The problem at this site on LSm8, an Sm-like protein of the U6 snRNP, is how to cover the exposed hydrophobic side chains of a few β-strands while accommodating the backbone groups and charged residues around them. Our binder is a nanobody of 124 residues. All structures and binding effects here are computed rather than measured, and they could be mistaken.

Target sequence: MFSLIQLSGTVAVITSDGRMIVGTLKGFDQTINLILDESHERVFSSSQGVEQVVLGLYIVRGDNVAVIGEIDEETDSALDLGNIRAEPLNSVAH

Starting nanobody: QVQLQESGGGLVQAGGSLRLSCAASGRTSSNFVMGWFRQAPGKEREFVAAVLRSIDSSYYADSVKGRFTISRDNAKNTVFLQMNSLKPEDTAVYYCAGGDFPNRLKDSDEYDYWGKGTQVTVSS

Predicted complex (target, then binder):
């Protein structure tokens, strides 16, 4: 069983409205409200590299969480975000 | 409607301690966040500390980590700010703030409810 207790370090959160938020998971509750520290949003476009928008200490509502995953920091630090092009995510309604 | 009332401010010598209190009255949700901001003369209002009820965690500005402690009395819907090792640069009006689920915890614009403020003055 996957559990939020097993998540440590940096996580990526895909929100239901299609945002990707990356930060350190500092806490969560029973309804999966998350608090992320040193967080930023990664904004994808087909024409520019990934923009990182600083959010800082950020709370994501549990009802807006679509996907949570742990980031492999070694692999992630090797990414050249300035050269990545991708279509923005569509809203992930449930 | 939520009302916030601060108490505990005053004059203290550098190195001293003060404890601020903020009582919330009115209906609040389980996602209601309470915290402290401060504003020194001629400066912008800045985040000090916040505590979340549902996550049971506390968060601090870097400038106060290790010196200030925020805590909550769940039964009384009251938060406290214990301020130790006070410095003259801590001199400010301290505001209690509350909001229903602010996203950017350190952003004052995300909080809907504010107390009137309590003056803290730290003399050298």
């Amino acid at each position: 069983m996957f559990s939020l207790i097993q998540l440590s370090g940096t996580v990526a959160v895909i929100t239901s409205d299609g945002r990707m938020i990356v930060g350190t998971l500092k806490g969560f509750d029973q309804t999966i409200n998350l608090i992320l520290d040193e967080s930023h949003e990664r904004v994808f476009s087909s024409s520019q590299g990934v923009e990182q928008v600083v959010l800082g200490l950020y709370i994501v509502r549990g009802d807006n969480v679509a996907v949570i995953g742990e980031i492999d920091e070694e692999t992630d630090s090797a990414l050249d975000l300035g050269n990545i092009r991708a279509e923005p995510l569509n809203s992930v309604a449930h | 409607q939520v009302q916030l009332q601060e108490s505990g401010g005053g004059l203290v010598q550098a190195g001293g301690s003060l404890r601020l209190s903020c009582a919330a009255s009115g209906r609040t949700s389980s996602n209601f966040v309470m915290g402290w901001f401060r504003q020194a003369p001629g400066k912008e209002r800045e985040f000090v500390a916040a505590v979340l009820r549902s996550i049971d965690s506390s968060y601090y500005a870097d400038s106060v980590k290790g010196r200030f402690t925020i805590s909550r009395d769940n039964a009384k819907n009251t938060v406290f700010l214990q301020m130790n090792s006070l410095k003259p640069e801590d001199t400010a009006v301290y505001y209690c703030a509350g909001g229903d689920f602010p996203n950017r915890l350190k952003d004052s614009d995300e909080y809907d409810y504010w107390g009137k403020g309590t003056q803290v003055t730290v003399s050298s």

Numbering runs sequentially along each chain and follows no antibody scheme. At the start, the binder's CDR2 lies over target G27, F28, D29 and I35, while its CDR3 runs alongside target L57 to R61, pairing backbone to backbone with L57 and I59. In CDR1, binder N31 hydrogen-bonds to target N33. Every substitution is in the binder, and each mutant is made from the best design so far and compared with it.

## Mutant 1: F101A/K106R

Predicted binding after F101A/K106R is improved. Binder F101 lay against target N33, I59, V60 and R61, whereas alanine only grazes R61, and binder P102 gains a backbone hydrogen bond to R61. R106 keeps the lysine's contact with target L57 and adds a salt bridge to D37. Removing the ring may let the loop settle, or the arginine's reach may help; we cannot separate the two. Both are carried forward.

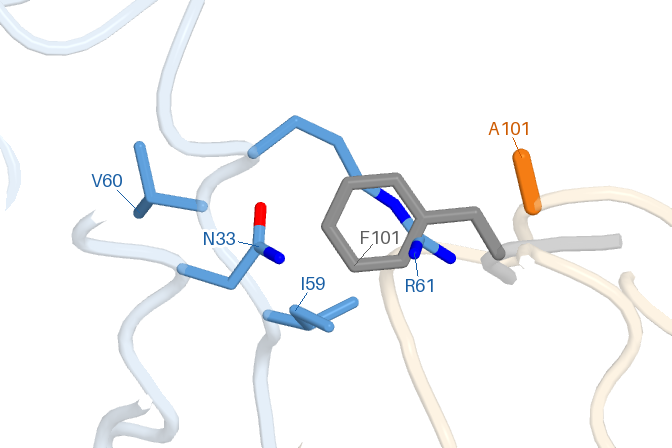
F101A beside target N33, I59, V60 and R61, with the old side chain in gray, the new one in orange and target residues in blue. In every panel, a dashed line is a polar contact in that particular model; the text goes by what most predictions agree on, which may be fewer bonds.

## Mutant 2: L52V

Introducing L52V increases the predicted affinity. Valine touches target I35 and I59, just as leucine did, so the contacts do not explain the gain. Possibly a β-branched side chain sits more comfortably against these isoleucines. V52 is kept.

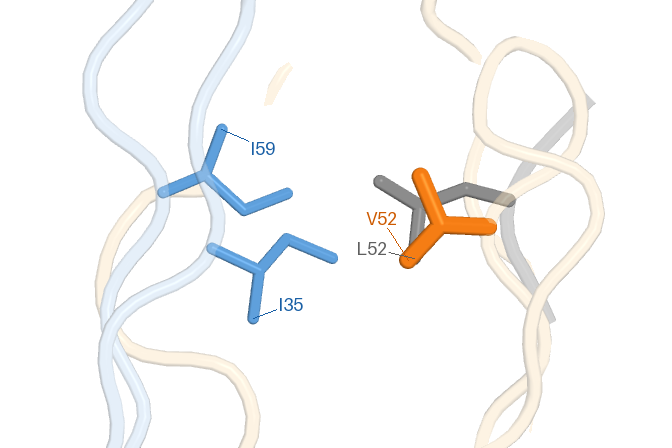
L52V with target I35 and I59.

## Mutant 3: S57P/R104Y

Relative to the best design so far, S57P/R104Y greatly weakens the predicted association. Binder S57 only brushed target I35, and R104 rested against target Y58; the mutant cannot be placed reliably, so there are no new contacts to read. Proline could distort CDR2, or tyrosine could fit poorly beside Y58. Neither is retained.

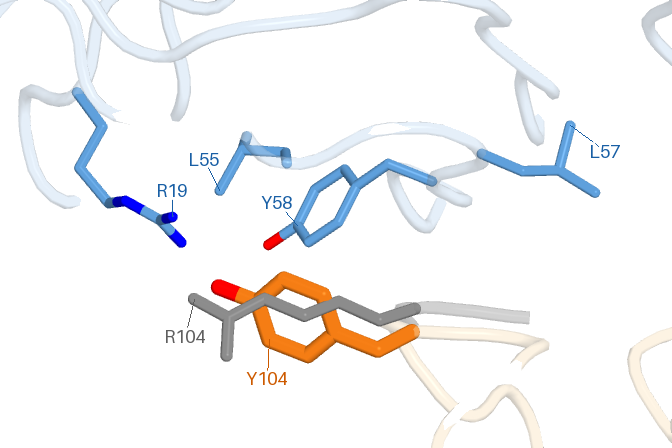
R104Y with target R19, L55, L57 and Y58.

## Mutant 4: I55Q/P102R/R106Y

With I55Q/P102R/R106Y, predicted binding is sharply reduced, and the binding mode is uncertain. Glutamine puts a polar amide where binder I55 covered target G27, F28, D29, N33 and I35. Arginine brings positive charge to a position that bonded to target R61, and tyrosine cannot form R106's salt bridge with D37. Any of these could contribute, and all are dropped.

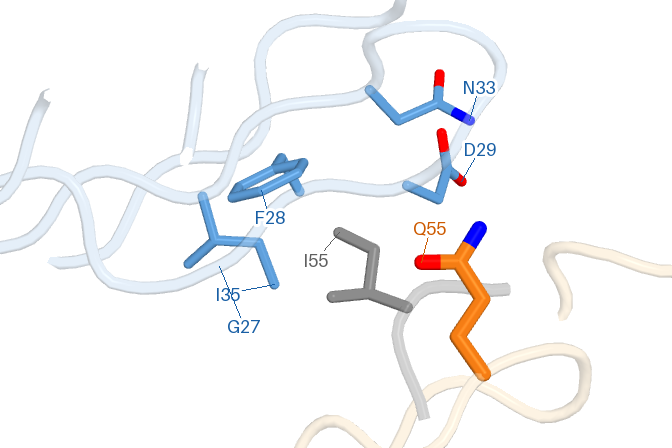
I55Q, laid onto the earlier design's pose, with target G27, F28, D29, N33 and I35.

## Mutant 5: V52I/I55M/R106K

Introducing V52I/I55M/R106K leaves the predicted affinity about the same. I52 touches target I59 but no longer I35, and M55 covers much the same patch as isoleucine, trading D29 for L34. K106 stays against target L57 without the D37 salt bridge, which suggests that the bridge is dispensable unless the other changes compensate. The best design so far stands.

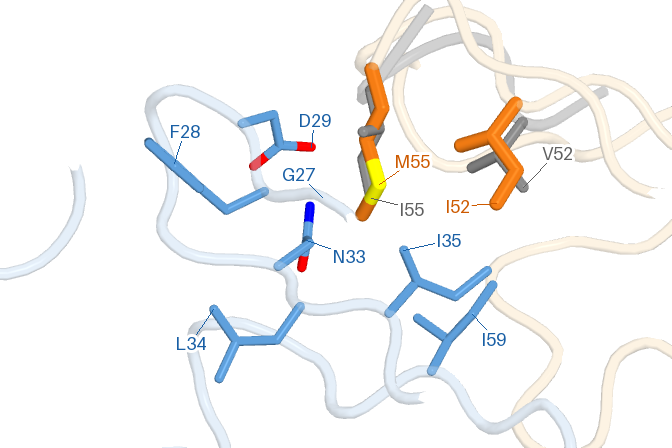
I55M and V52I with target G27, F28, D29, N33, L34, I35 and I59.

## Mutant 6: S54H

S54H weakens the modelled association. The serine hydroxyl hydrogen-bonded to target D29, while histidine merely leans against that residue, and the backbone bond from binder P102 to target R61 also disappears. As this is a lone substitution, it is fair to infer that a small hydroxyl suits the carboxylate better than a bulky ring. Serine stays.

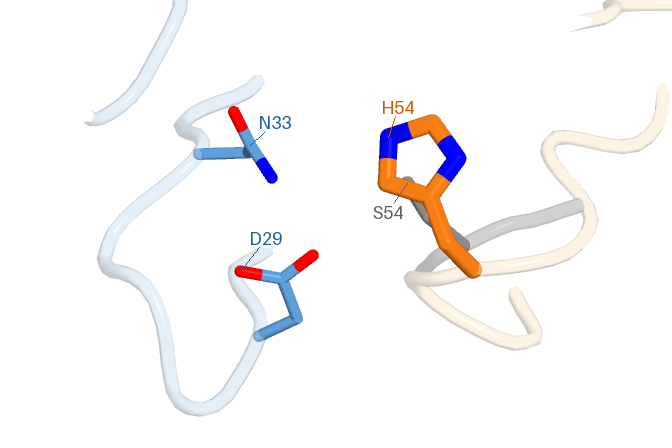
S54H with target D29 and N33.

## Mutant 7: N103R/R106K

Predicted binding after N103R/R106K is reduced. R103 preserves the contact with target Y58 and the backbone pairing with I59, but loses asparagine's side-chain bond to the I59 backbone and puts a positive charge near target R19. The D37 salt bridge, binder P102's bond to R61 and binder V52's contact with I59 also go. Since R106K was tolerated in mutant 5, repulsion at 103 is the likelier cause. We keep neither.

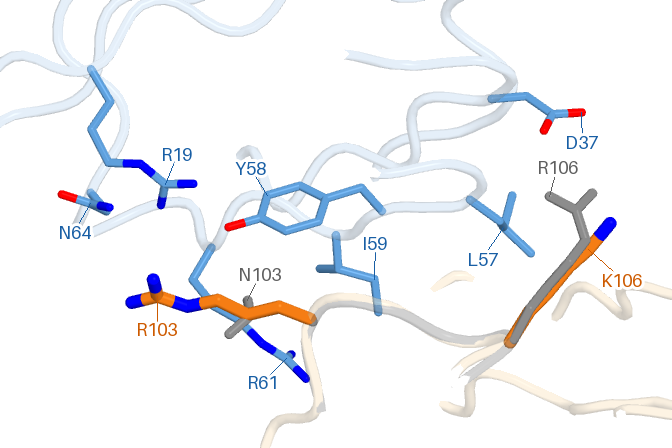
N103R and R106K with target R19, D37, L57, Y58, I59 and R61.

## Mutant 8: V33I/I55L/Y59F

Introducing V33I/I55L/Y59F leaves the computed affinity essentially unchanged. Binder position 33 remains marginal, skimming target I59 and now R61. L55 holds target F28, D29 and I35 but releases G27 and N33, and binder V52 slips off I35. F59 covers target I35 and L57 as tyrosine did, so the ring seems to matter more than the hydroxyl. None is adopted.

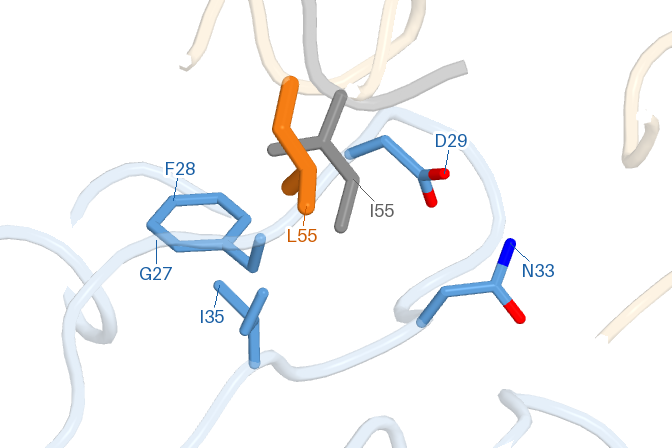
I55L with target G27, F28, D29, N33 and I35.

## Mutant 9: S54T/P102V/N103F

Relative to the best design so far, S54T/P102V/N103F strengthens the predicted association. T54 keeps the hydrogen bond to target D29 and adds close contact with it, and V102 keeps the backbone bond to R61. F103 gives up asparagine's side-chain bond but lies against both target Y58 and I59, with the backbone pairing intact.

Elsewhere, binder N31 gains a backbone bond to R61 and binder Y59 reaches target K26, while V52 leaves I35. Burying more nonpolar surface without disturbing the main chain is a plausible explanation, though no single substitution can take the credit. All three are carried forward.

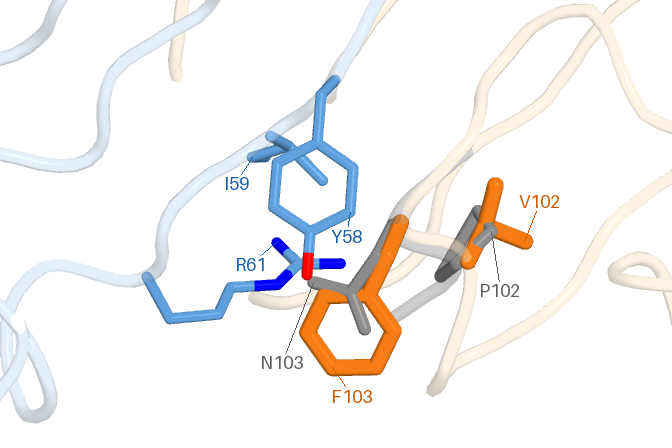
N103F and P102V with target Y58, I59 and R61.

## Mutant 10: V102L/R104K/L105G

After V102L/R104K/L105G, predicted binding is much reduced, and no dependable complex emerges. Binder V102 bonded to target R61, R104 lay along Y58, and L105 covered I35 and L57 while pairing with the L57 backbone. Glycine is my main suspect, since it removes a hydrophobic side chain and loosens the paired segment, but the other two may contribute. The mutant is discarded.

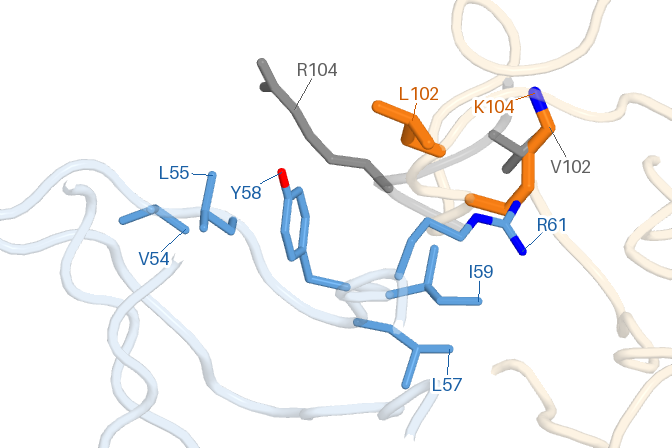
R104K and V102L, laid onto the earlier design's pose, with target V54, L55, L57, Y58, I59 and R61.

## Mutant 11: T54I/V102D/L105I

Introducing T54I/V102D/L105I greatly decreases the predicted affinity. I54 loses the hydrogen bond to target D29 and touches N33 and I35 instead. D102 forms a salt bridge with target R19 and hydrogen bonds to N64 and the R61 backbone, while binder N31 loses R61. I105 stays paired with target L57, trading I35 for I59. The new polar bonds may not repay the cost of desolvating an aspartate and abandoning D29. None is kept.

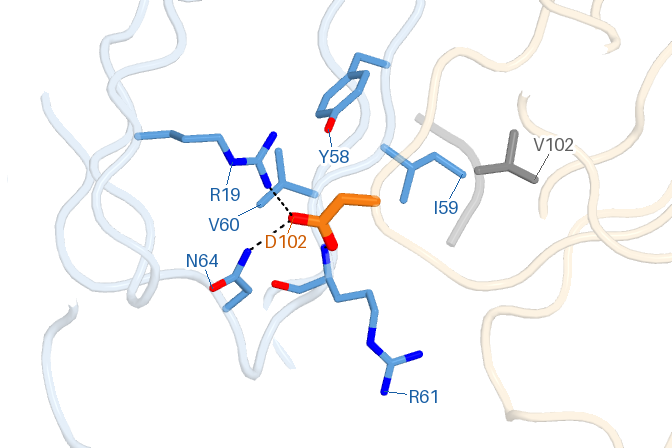
V102D, with the old binder laid onto the new pose, beside target R19, Y58, V60, R61 and N64.

## Mutant 12: N31D/S57Q

N31D/S57Q does not appreciably alter the predicted association. D31 lets go of target R61 and binder V102 loses its bond there, but binder F32 and D100 take up contact with that arginine. Q57 remains peripheral, brushing target F28 as well as K26 and G27, and binder Y59 gains a hydrogen bond to the K26 backbone. Gains and losses appear to cancel, so the best design so far stands.

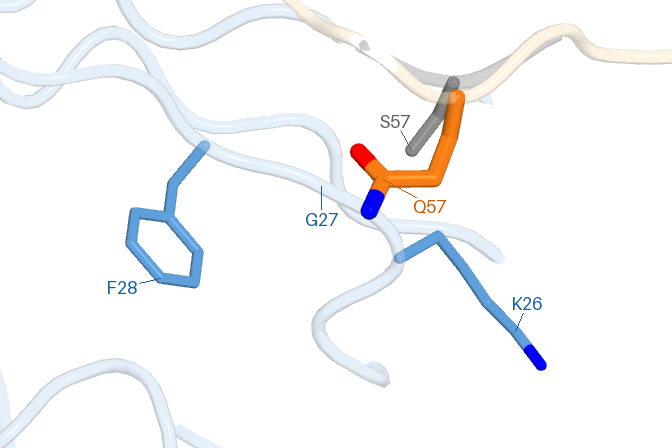
S57Q with target K26, G27 and F28.

## Mutant 13: N31D/D107E

Predicted binding after N31D/D107E is about unchanged. Binder position 107 makes no lasting contact with either side chain. D31 again leaves target R61, and the rearrangement of binder F32, Y59, D100 and V102 recurs, which points to the shared N31D as its cause. R61 apparently accepts alternative partners. Neither substitution is adopted.

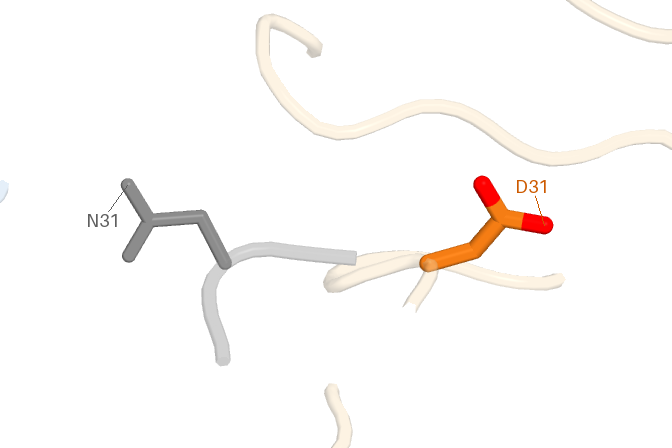
N31D, with the old binder laid onto the new pose and no target residue close enough to draw.

## Mutant 14: I55G/F103Y/R106E

Introducing I55G/F103Y/R106E sharply decreases the modelled affinity. G55 makes a backbone bond to target F28 but uncovers the patch that isoleucine occupied, and binder T54 loses its bond to D29. Y103 stays on target Y58 but exchanges side-chain contact with I59 for R61. E106 bonds to the target L57 backbone, replacing the partner of D37 with a like charge. Lost burial and unfavorable charge could both matter, and the mutant is set aside.

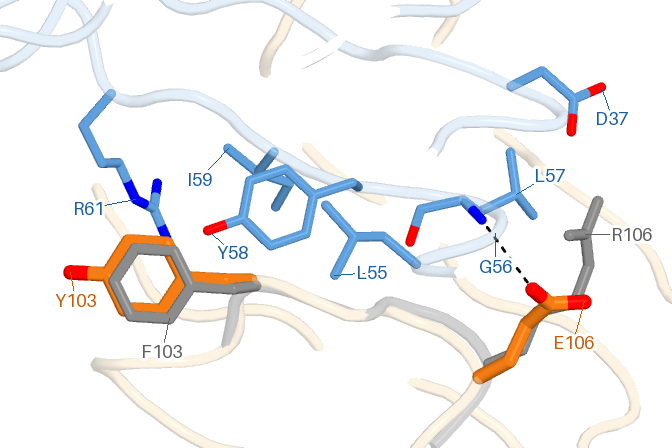
F103Y and R106E with target D37, L57, Y58, I59 and R61.

## Mutant 15: Y59E/F103L

Relative to the best design so far, Y59E/F103L greatly weakens the predicted association, and the nanobody moves on the target. E59 leaves target K26 and I35, contacting G56 and L57 and bonding to the L57 backbone. L103 still covers target Y58 and I59, and reaches R61. Binder T54 loses its bond to D29, N31 its bond to R61, and I55 its contact with F28. Replacing a ring with a carboxylate over hydrophobic surface probably unseats CDR2, although F103L is not tested alone. Both are dropped.

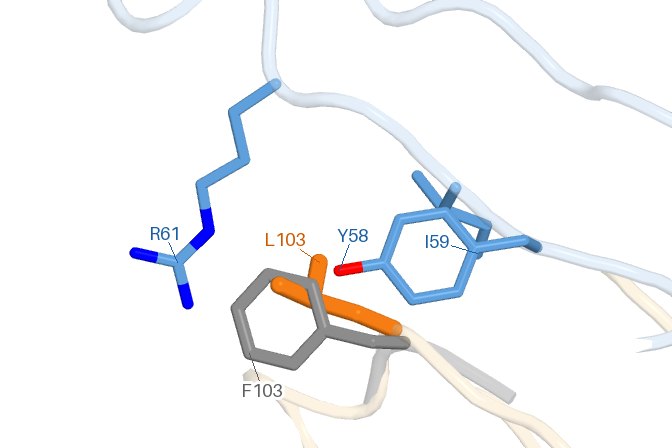
F103L with target Y58, I59 and R61.

## Mutant 16: Y59W/V102I/F103W

With Y59W/V102I/F103W, predicted binding is greatly reduced, and the model offers no trustworthy placement. Binder Y59 sat on target K26, I35 and L57, V102 bonded to R61, and F103 lay against Y58 and I59. All three side chains grow, so crowding is plausible, though we cannot say where. None is carried forward.

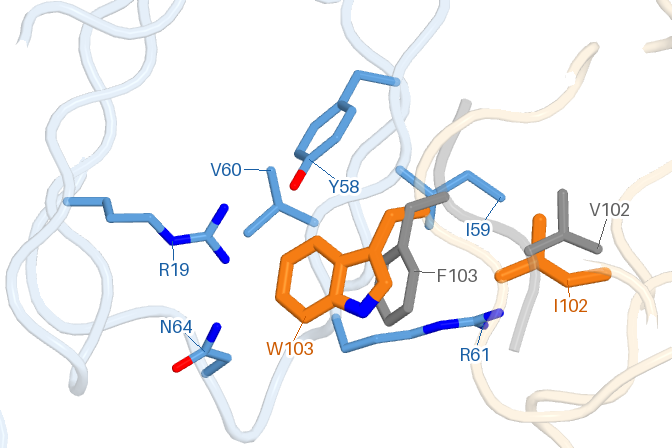
F103W and V102I with target R19, Y58, I59, V60, R61 and N64.

## Mutant 17: V52I/Y59F/L105I

Introducing V52I/Y59F/L105I leaves the predicted affinity about where it was. I52 touches target I35 instead of I59, and F59 retains K26, I35 and L57. I105 keeps leucine's contacts and backbone pairing and adds I59. These similar hydrophobic shapes seem interchangeable, which also makes L105I an unlikely cause of the drop in mutant 11. The best design so far stands.

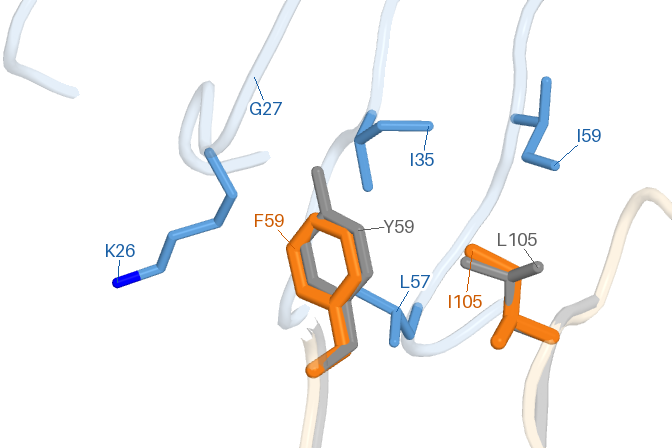
L105I and Y59F with target K26, G27, I35, L57 and I59.

## What this surface asks of a binder

The overall best is mutant 9, which carries L52V/S54T/F101A/P102V/N103F/K106R. It is predicted to bind far better than the starting nanobody, with a confidently modelled interface.

Final nanobody: QVQLQESGGGLVQAGGSLRLSCAASGRTSSNFVMGWFRQAPGKEREFVAAVVRTIDSSYYADSVKGRFTISRDNAKNTVFLQMNSLKPEDTAVYYCAGGDAVFRLRDSDEYDYWGKGTQVTVSS

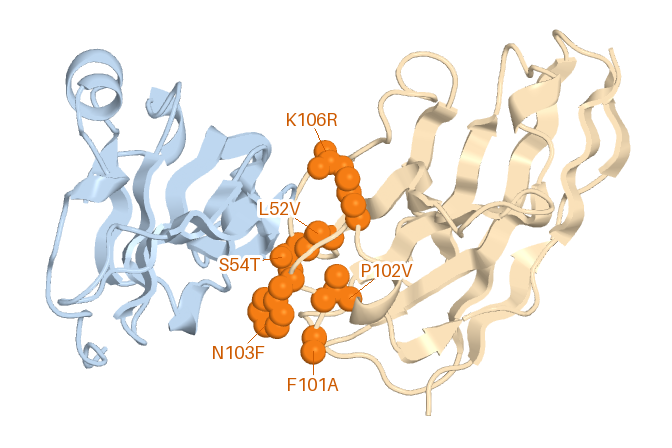
The whole final complex, with the target in pale blue, the binder in pale orange and the side chains that differ from the start as orange spheres.

The predictions favor a CDR3 that pairs its backbone with target L57 and I59 through binder positions 105 and 103, and covers the neighboring side chains with hydrophobic ones: leucine or isoleucine at 105, phenylalanine at 103. The best design accompanies these with alanine at 101, valine at 102 and arginine at 104 against target Y58. At 106, arginine reaches target D37, though lysine can be tolerated.

In CDR2, they favor serine or threonine at 54 to hydrogen-bond with target D29; every interpretable mutant that loses this bond fares worse. Position 55 suits isoleucine, leucine or methionine over target F28 and I35, position 59 tyrosine or phenylalanine over I35 and L57, and position 52 valine or isoleucine. Binder positions 31, 33 and 107 accept the modest changes tried.

The predictions argue against histidine at 54 and, less directly because these changes came in combinations, against glycine or polar replacements for the hydrophobic residues at 55, 59 and 105, tryptophan at 59 or 103, proline at 57, charge at 102, positive charge near target R19 and negative charge near D37. Here, extra polar bonds do not appear to make up for lost hydrophobic cover or a lost bond to D29.